# Shaping a nanobody against a PAS domain-containing protein

The target is a PAS domain-containing protein from Gammaproteobacteria: MNALDRSMAIVELGLDGKVIRANDNFLRIMGYRAEQILGVAHSDLCPTALVRSSAYNEFWGRLRAGEFVSGTFQRIGADGRKVWLEASYSPVMDEQGKVCKVVKFALDVTQKVLQDAEANSKLNALD

The starting nanobody, numbered sequentially rather than by an antibody scheme, is: QVQLQESGGGLVQPGGSLRLSCAASGTLLSPFLLGWYRQAPGKERELVASIFRNGSTDYAESVEGRFTISRDNVKNTLYLQMNSLKPEDTAMYYCRDVRSDSWGQGTQVTVSS

Here is the predicted structure of the unmutated complex.
């Protein structure tokens, strides 16, 4: 846990979609202090277009049903910077086998996404 | 969908005060994160202050202790109280709804000796 905590962003989310806990890596990557985001809706950290989409509701439906979800997601940090996270969301079960919270593990891949976009643009221009 | 309109800029002497306002219209939802930015001639736009829906604030080091950001969620209005103004504060000031990436047209603040 210590090595993982030092290298990965970790966020705990309630089933109501609110942030329960975030580790220092998540706070640093997104540019927040804990008092700015604890108890805040997960949707408040997401682009507005995503939040308004049916895919966002389906995403939470899958998590509440106990399904693991992973992908590369754009999030909105402090001062409006756009951050790309490669993340997996893991539902956590209580003693009765019911989903009680969700743990997110994420890596900041913003530089890789930007580098890949630049490389693809250069390759397309040579064609 | 959010439309933003800044006001309250003007010409002021060093040491003076101004209060900027930013009215948000269109969307009825209270934005999660609002900010004031400024851009001096020949410089990049920089964050001056930001405020979250829950009232938490952040300030640029250059303005901390002199500026106060606040919001009125009932009126959908963002404020920037600027005290002890310096010539270095001269800039076009913009408000922004961070999630929608919406900007106002700006209001000029000029601090001249």
């Amino acid at each position: 846990m210590n090595a993982l905590d030092r290298s990965m962003a970790i966020v705990e989310l309630g089933l109501d979609g609110k942030v329960i806990r975030a580790n220092d890596n998540f706070l640093r990557i997104m540019g927040y202090r804990a008092e700015q985001i604890l108890g805040v809706a997960h949707s408040d950290l997401c682009p507005t277009a995503l939040v308004r989409s049916s895919a966002y509701n389906e995403f939470w439906g899958r998590l509440r049903a106990g399904e693991f979800v992973s992908g590369t997601f754009q999030r909105i940090g402090a001062d409006g910077r756009k951050v790309w996270l490669e993340a997996s969301y893991s539902p956590v079960m209580d003693e009765q086998g019911k989903v009680c919270k969700v743990v997110k593990f994420a890596l900041d891949v913003t530089q890789k996404v930007l580098q890949d976009a630049e490389a693809n643009s250069k390759l397309n221009a040579l064609d | 969908q959010v439309q933003l309109q800044e006001s309250g800029g003007g010409l002021v002497q060093p040491g003076g005060s101004l209060r900027l306002s930013c009215a948000a219209s269109g969307t009825l939802l209270s934005p999660f994160l609002l900010g004031w930015y400024r851009q001096a001639p020949g410089k990049e736009r920089e964050l001056v202050a930001s405020i979250f829906r829950n009232g938490s604030t952040d300030y640029a080091e250059s303005v901390e202790g002199r500026f106060t950001i606040s919001r009125d969620n009932v009126k959908n209005t963002l404020y920037l109280q600027m005290n002890s103004l310096k010539p270095e504060d001269t800039a076009m000031y913009y408000c922004r709804d961070v999630r929608s990436d919406s900007w106002g047209q700006g209001t000029q603040v000029t601090v001249s000796s």

All structures here are predicted, and the effect of each change is computed from the predicted interface rather than measured.

## The nanobody's CDR loops

Q: What does F32Y do in CDR1? The starting design has no reliable pose on the target, so the binder's Phe32 has no known partners.

A: The design is less likely to bind, by the model. Tyrosine adds a hydroxyl to the ring, but the placement stays uncertain and no contact explains the drop. The starting design stays.

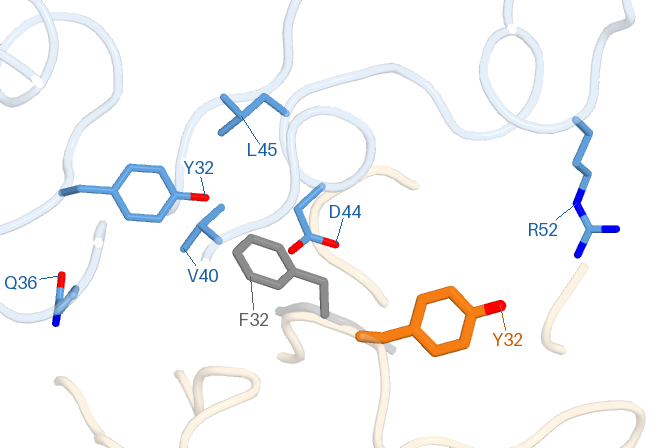
F32Y near target Tyr32, Val40, Asp44 and Leu45, with the old side chain in gray, the new one in orange and target residues in blue. The close-ups each come from a single predicted structure, whose polar contacts are dashed; the text goes by what most predictions agree on, which may be fewer bonds.

Q: How about L33R next door, where the binder's Leu33 also has no assignable contacts?

A: The model finds binding less likely than for the start. A greasy side chain has become long and charged, but without a trustworthy pose we cannot say what it meets.

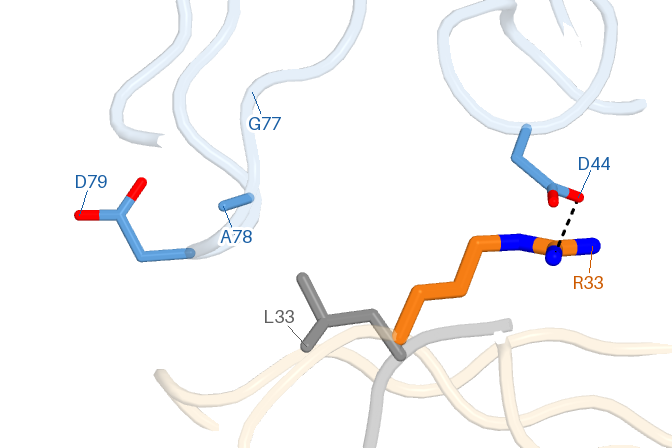
L33R with target Asp44, Gly77, Ala78 and Asp79.

Q: In CDR2, the binder's Arg53 has no established partner either. What happens with R53Y?

A: Predicted binding becomes less likely. The change trades a positive charge for an aromatic ring, and the pose remains too uncertain to show why that hurts.

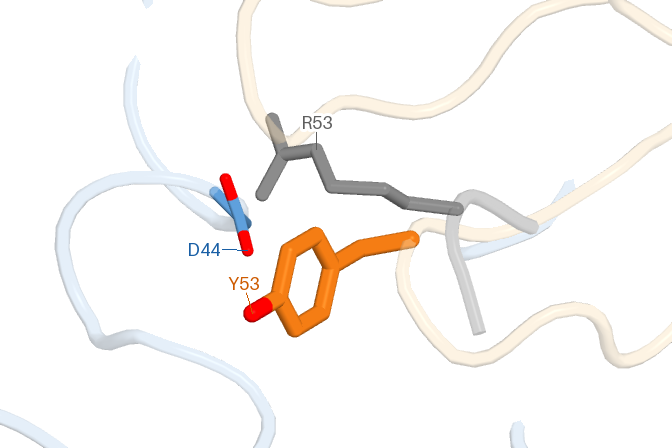
R53Y with target Asp44.

Q: What if CDR1 takes P31V, L33T and L34I together, at positions whose contacts are still unknown?

A: This design is less likely to bind than the start, according to the model. All three new residues branch close to the backbone, but no clear pose emerges and none can be blamed individually.

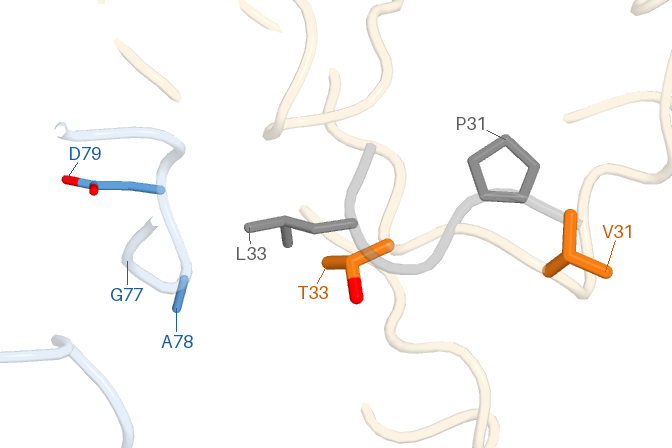
L33T and P31V with target Gly77, Ala78 and Asp79.

Q: How do L28I and L33I in CDR1 fare alongside R99K in CDR3? None of the old residues has a reliable contact.

A: The model now rates binding as far more likely, and a defined pose appears. The binder's Ile33 rests against target Ala78. Its Lys99 hydrogen-bonds to the backbone of target Ser43 and Cys46 and lies against Thr48, while its Ile28 makes no consistent contact.

Lysine's compact charged tip may suit a cluster of backbone oxygens better than arginine's broad, flat one, though this design cannot divide the credit. It becomes the best design so far, and all three changes carry forward.

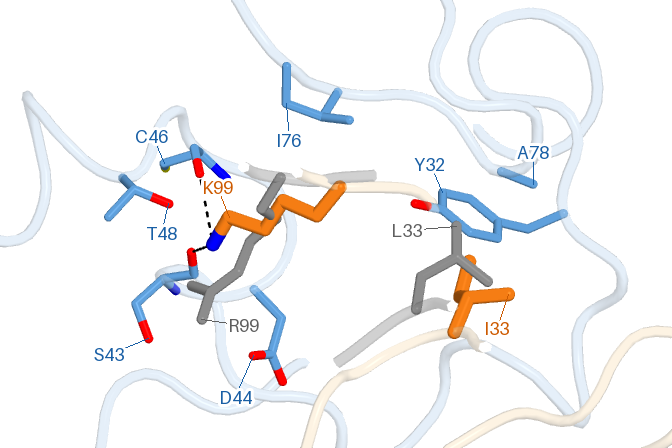
R99K and L33I with target Ser43, Asp44, Cys46, Thr48 and Ala78.

## CDR1, CDR2 and the surface around target Gln36

Q: The binder's Asp58, in CDR2, forms a salt bridge with target Arg33 and a hydrogen bond with Gln36. What does D58S do?

A: The modelled chance of binding is about the same. Ser58 hydrogen-bonds to target Arg33, and elsewhere the binder's Lys99 picks up contact with target Pro47. A neutral polar group seems able to stand in for the charge, perhaps because water weakens surface salt bridges. Asp58 is retained.

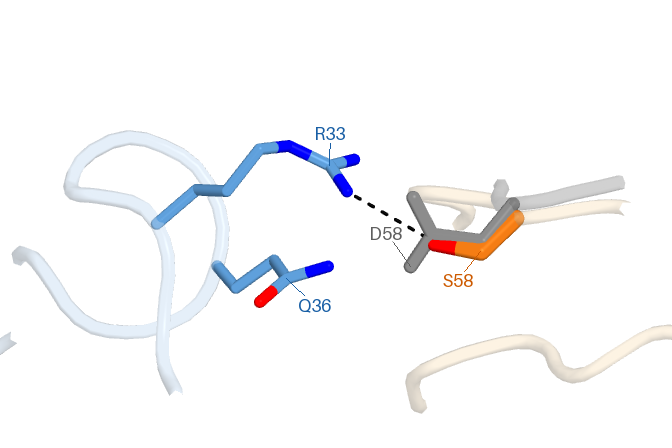
D58S with target Arg33 and Gln36.

Q: The binder's Phe32 nestles among target Tyr32, Val40, Asp44 and Leu45. What comes of F32W?

A: By the model, the design is far less likely to bind, and it no longer settles into a clear pose. This largely hydrophobic patch probably fits a phenyl ring closely, leaving little room for tryptophan. That would also fit the earlier setback with tyrosine.

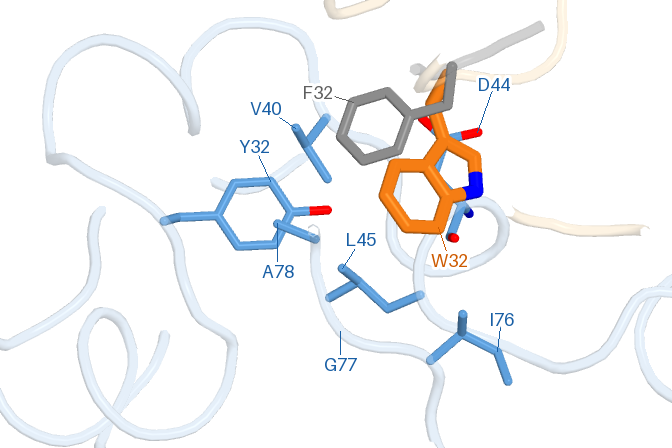
F32W with target Tyr32, Val40, Asp44 and Leu45.

Q: In CDR2, the binder's Phe52 lies against target Tyr32 and Gln36. How does F52Q fare?

A: Binding becomes much less likely in the prediction, and the placement turns uncertain. Glutamine is flexible and polar, so it probably cannot replace the broad, flat face that phenylalanine presents to the target's tyrosine.

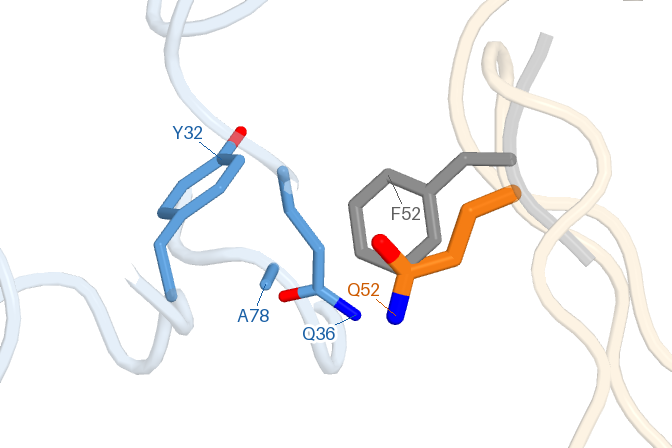
F52Q with target Tyr32, Gln36 and Ala78.

Q: The binder's Pro31, in CDR1, has no lasting contact with the target. What does P31V do alone?

A: It makes the design more likely to bind, by the model. Val31 has no lasting contact either, but other parts of the binder gain some: Tyr37 hydrogen-bonds to target Asp79, Arg96 forms a salt bridge with that same aspartate, and Ser56 hydrogen-bonds to target Gln36.

Removing proline's backbone constraint may let CDR1 settle differently. P31V was also part of an unsuccessful combination on the starting design, so its context seems to matter. This is now the best design so far.

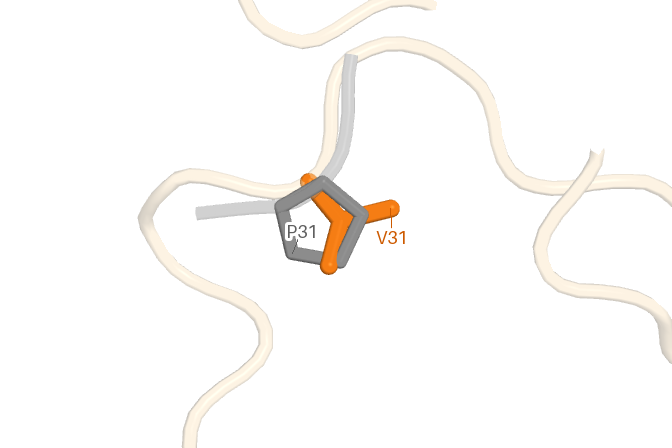
P31V, with no target residue close enough to be drawn.

Q: The binder's Asp58 still pairs with target Arg33 and hydrogen-bonds to Gln36. What about D58T?

A: The model sees binding as about equally likely. Thr58 hydrogen-bonds to both target residues. As with serine, a small hydrogen-bonding side chain appears sufficient, with or without a charge. Asp58 stays.

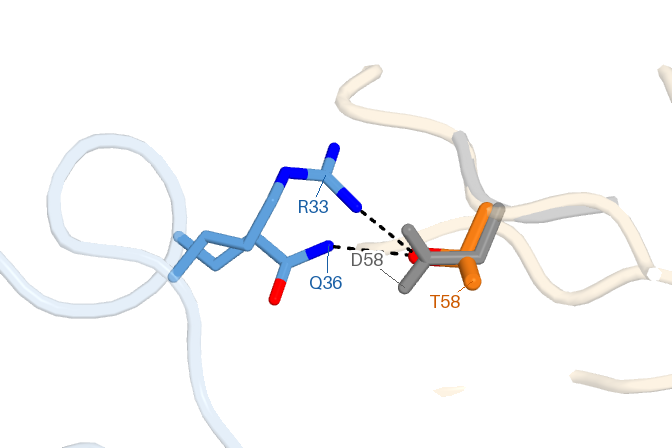
D58T with target Arg33 and Gln36.

Q: The binder's Asn54, in CDR2, hydrogen-bonds to the backbone of target Glu35, in a helix. What follows from N54K?

A: The design is predicted to be less likely to bind. Lys54 loses that bond and only grazes target Leu38 and Gly39, although the binder's Lys99 gains contact with target Ile76. Lysine can donate hydrogen bonds, but it is probably too long to make this one. Asn54 is kept.

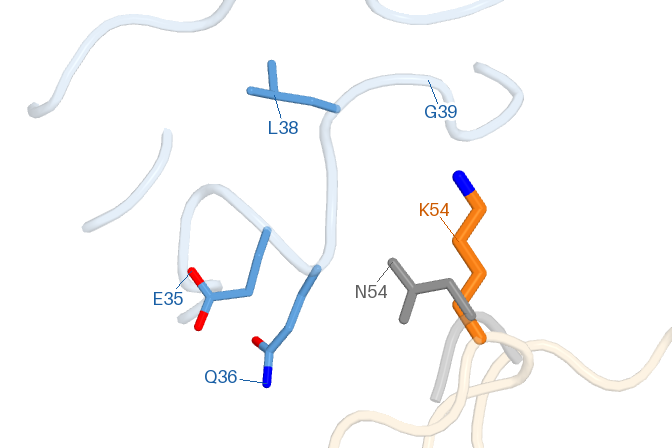
N54K with target Glu35, Gln36, Leu38 and Gly39.

## The target's Ala78–Asp79 loop and the wider interface

Q: At the base of CDR3, the binder's Arg96 forms a salt bridge with target Asp79 and hydrogen-bonds to its backbone. What is the effect of R96N?

A: The model judges this design more likely to bind. Asn96 makes no regular contact, and the binder's Tyr37 and Val98 also let go of target Asp79. In exchange, framework residue Leu47 meets that aspartate, Val98 moves against target Gly80, and Lys99 gains a hydrogen bond to the backbone of target Asp44.

Removing the bulky arginine may let the whole face seat better, which would outweigh a salt bridge. R96N carries forward in the new best design so far.

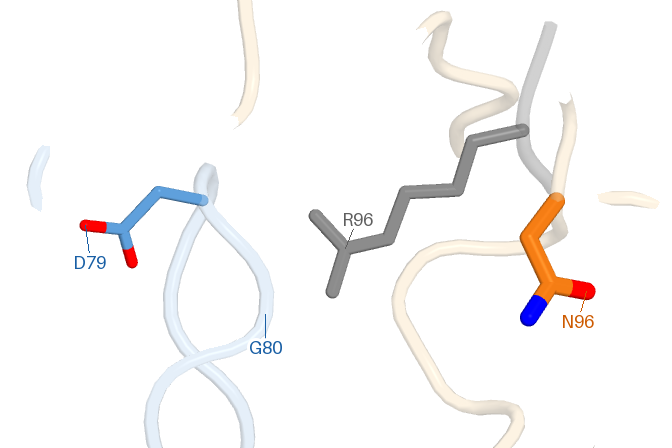
R96N with target Asp79 and Gly80.

Q: The binder's Ile33 sits against target Ala78. What does I33G do?

A: The computed likelihood of binding falls sharply, and no dependable pose remains. Glycine removes the hydrophobic side chain covering the alanine and may also loosen CDR1, right beside the binder's Phe32.

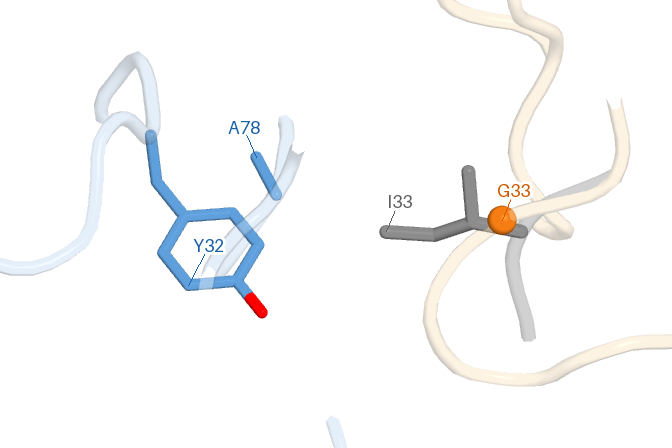
I33G laid onto the earlier design's pose, with target Tyr32 and Ala78.

Q: The binder's Asn54 still holds the backbone of target Glu35. How does N54D compare?

A: It leaves the design far less likely to bind, in the model's view. Asp54 only brushes target Glu35. The binder's Ser56 loses its hydrogen bonds to target Arg33 and Gln36, and its Lys99 loses the one to the backbone of target Asp44.

Aspartate has asparagine's shape, but cannot donate a hydrogen bond from its side chain and may be repelled by the glutamate. Taken with the lysine result, this suggests a need for a short, neutral donor.

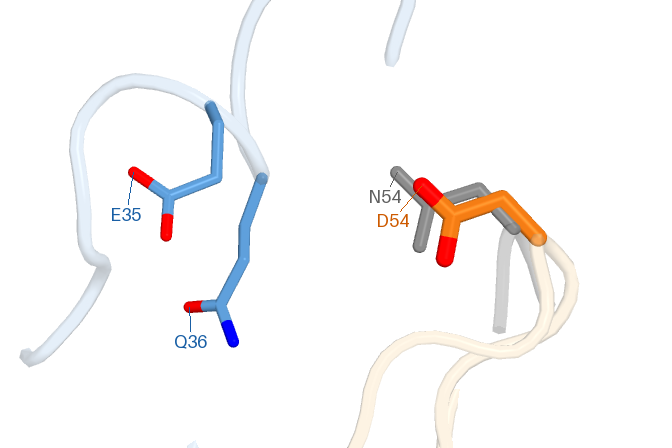
N54D with target Glu35 and Gln36.

Q: The binder's Lys99 hydrogen-bonds to the backbone of target Ser43, Asp44 and Cys46, and lies against Asp44 and Ile76. What happens with K99L?

A: Modelled binding is much less likely, and the pose becomes unreliable. Leucine offers a hydrophobic surface but no donor. Lysine's amine probably caps the exposed backbone oxygens at the end of this target helix, a job leucine cannot do.

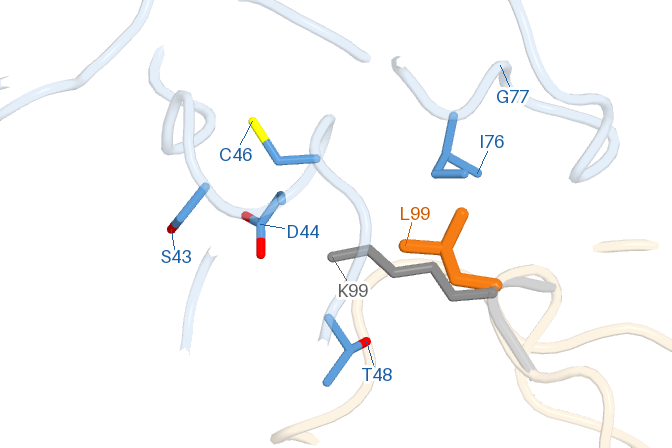
K99L laid onto the earlier design's pose, with target Ser43, Asp44, Cys46 and Ile76.

Q: With the binder's Ile33 resting on target Ala78, what does I33L, a return to the starting residue, do?

A: The design is less likely to bind, by the model. Leu33 still touches target Ala78, but the binder's Val98 loses contact with target Gly80. Since the two side chains are isomers, shape is the probable cause. This suggests that L33I contributed to the earlier gain from three changes, and Ile33 stays.

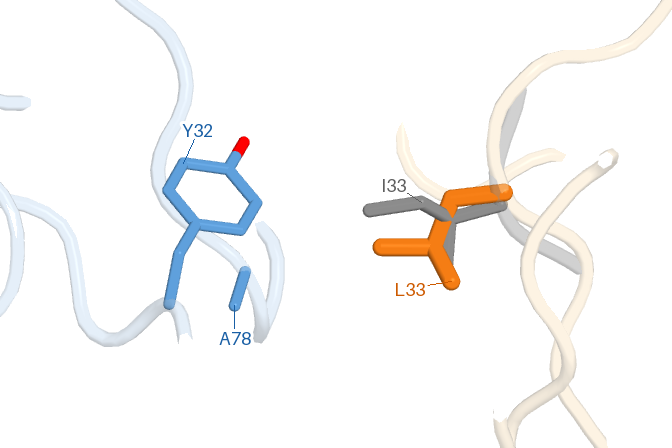
I33L with target Tyr32 and Ala78.

## Contacts across CDR1, CDR2 and CDR3

Q: What if I33L is combined with F52R and D101G? The binder's Ile33 touches target Ala78, its Phe52 lies on target Tyr32 and Gln36, and its Asp101 forms a salt bridge with target Lys82.

A: The model makes binding far less likely and cannot place the nanobody with confidence. I33L is unfavorable alone, but less so than this. Losing the aromatic ring, the salt bridge or both probably adds to the damage.

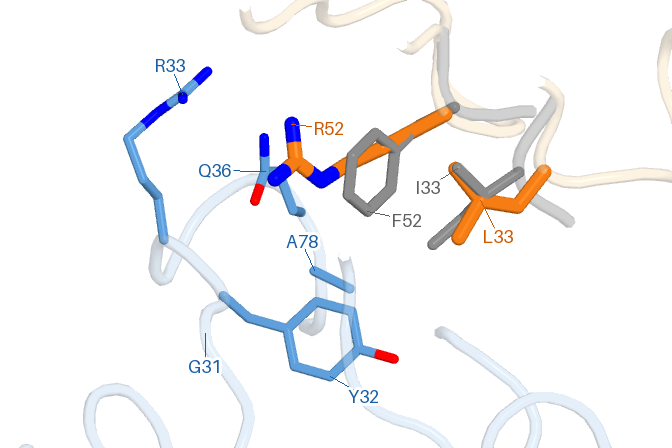
F52R and I33L laid onto the earlier design's pose, with target Tyr32, Arg33, Gln36 and Ala78.

Q: How do F32G, S56G and V98R fare together? The binder's Phe32 contacts target Tyr32, Val40, Asp44 and Leu45, its Ser56 hydrogen-bonds to target Arg33 and Gln36, and its Val98 rests on target Gly80.

A: This design is much less likely to bind, the model predicts, and has no well-defined pose. The glycines strip away packing and hydrogen bonds, while arginine may crowd the target's strand. Any of these could be responsible.

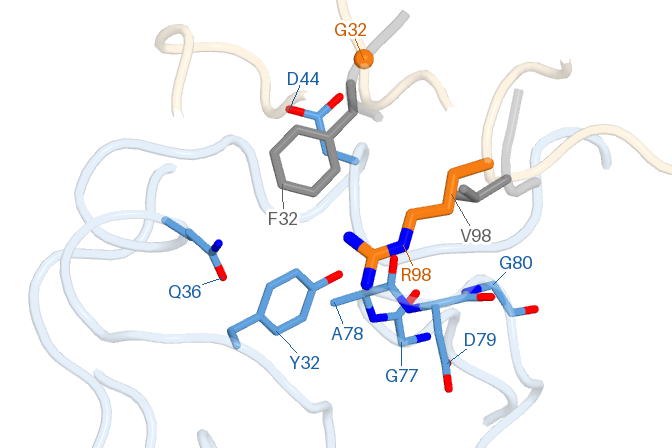
V98R and F32G laid onto the earlier design's pose, with target Tyr32, Asp44, Asp79 and Gly80.

## What this target wants from a binder

The best design overall carries L28I, P31V, L33I, R96N and R99K. By the model, it is far more likely to bind than the start, and its interface is confidently predicted.

Its sequence is: QVQLQESGGGLVQPGGSLRLSCAASGTILSVFILGWYRQAPGKERELVASIFRNGSTDYAESVEGRFTISRDNVKNTLYLQMNSLKPEDTAMYYCNDVKSDSWGQGTQVTVSS

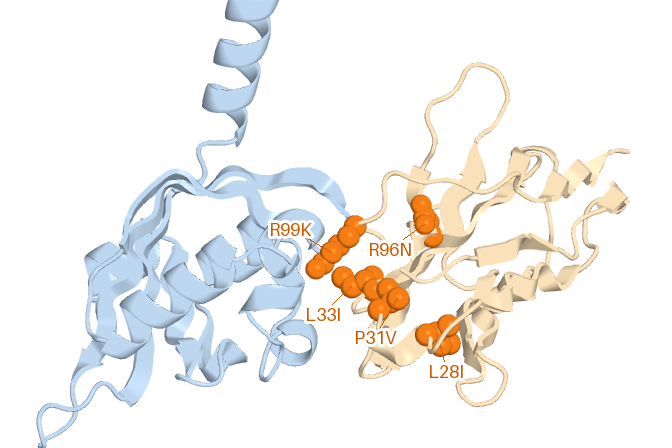
The final complex, with the target in pale blue, the binder in pale orange and side chains that differ from the start as orange spheres.

The predictions favor a closely fitted hydrophobic center. The binder's Phe32 covers target Tyr32, Val40, Asp44 and Leu45, its Phe52 lies on target Tyr32 and Gln36, and its Ile33 meets target Ala78. Larger rings at binder position 32, glutamine at 52, and glycine or even leucine at 33 all fare worse.

They also favor well-placed donors for the target's backbone: the binder's Lys99 for Ser43, Asp44 and Cys46, and its Asn54 for Glu35. Avoid leucine at 99 and lysine or aspartate at 54. Binder position 58 is more forgiving, with aspartate, serine or threonine all serving target Arg33.

Other modelled contacts are less well tested. The binder's Arg53 and Asp101 form salt bridges with target Asp44 and Lys82, respectively. Its Ser56 hydrogen-bonds to target Arg33 and Gln36, while its Leu47 and Val98 rest on target Asp79 and Gly80.

Finally, the predictions prefer valine to proline at binder position 31 and asparagine to arginine at 96. Neither preferred residue holds the target directly, so their likely role is to let the rest of the interface fit.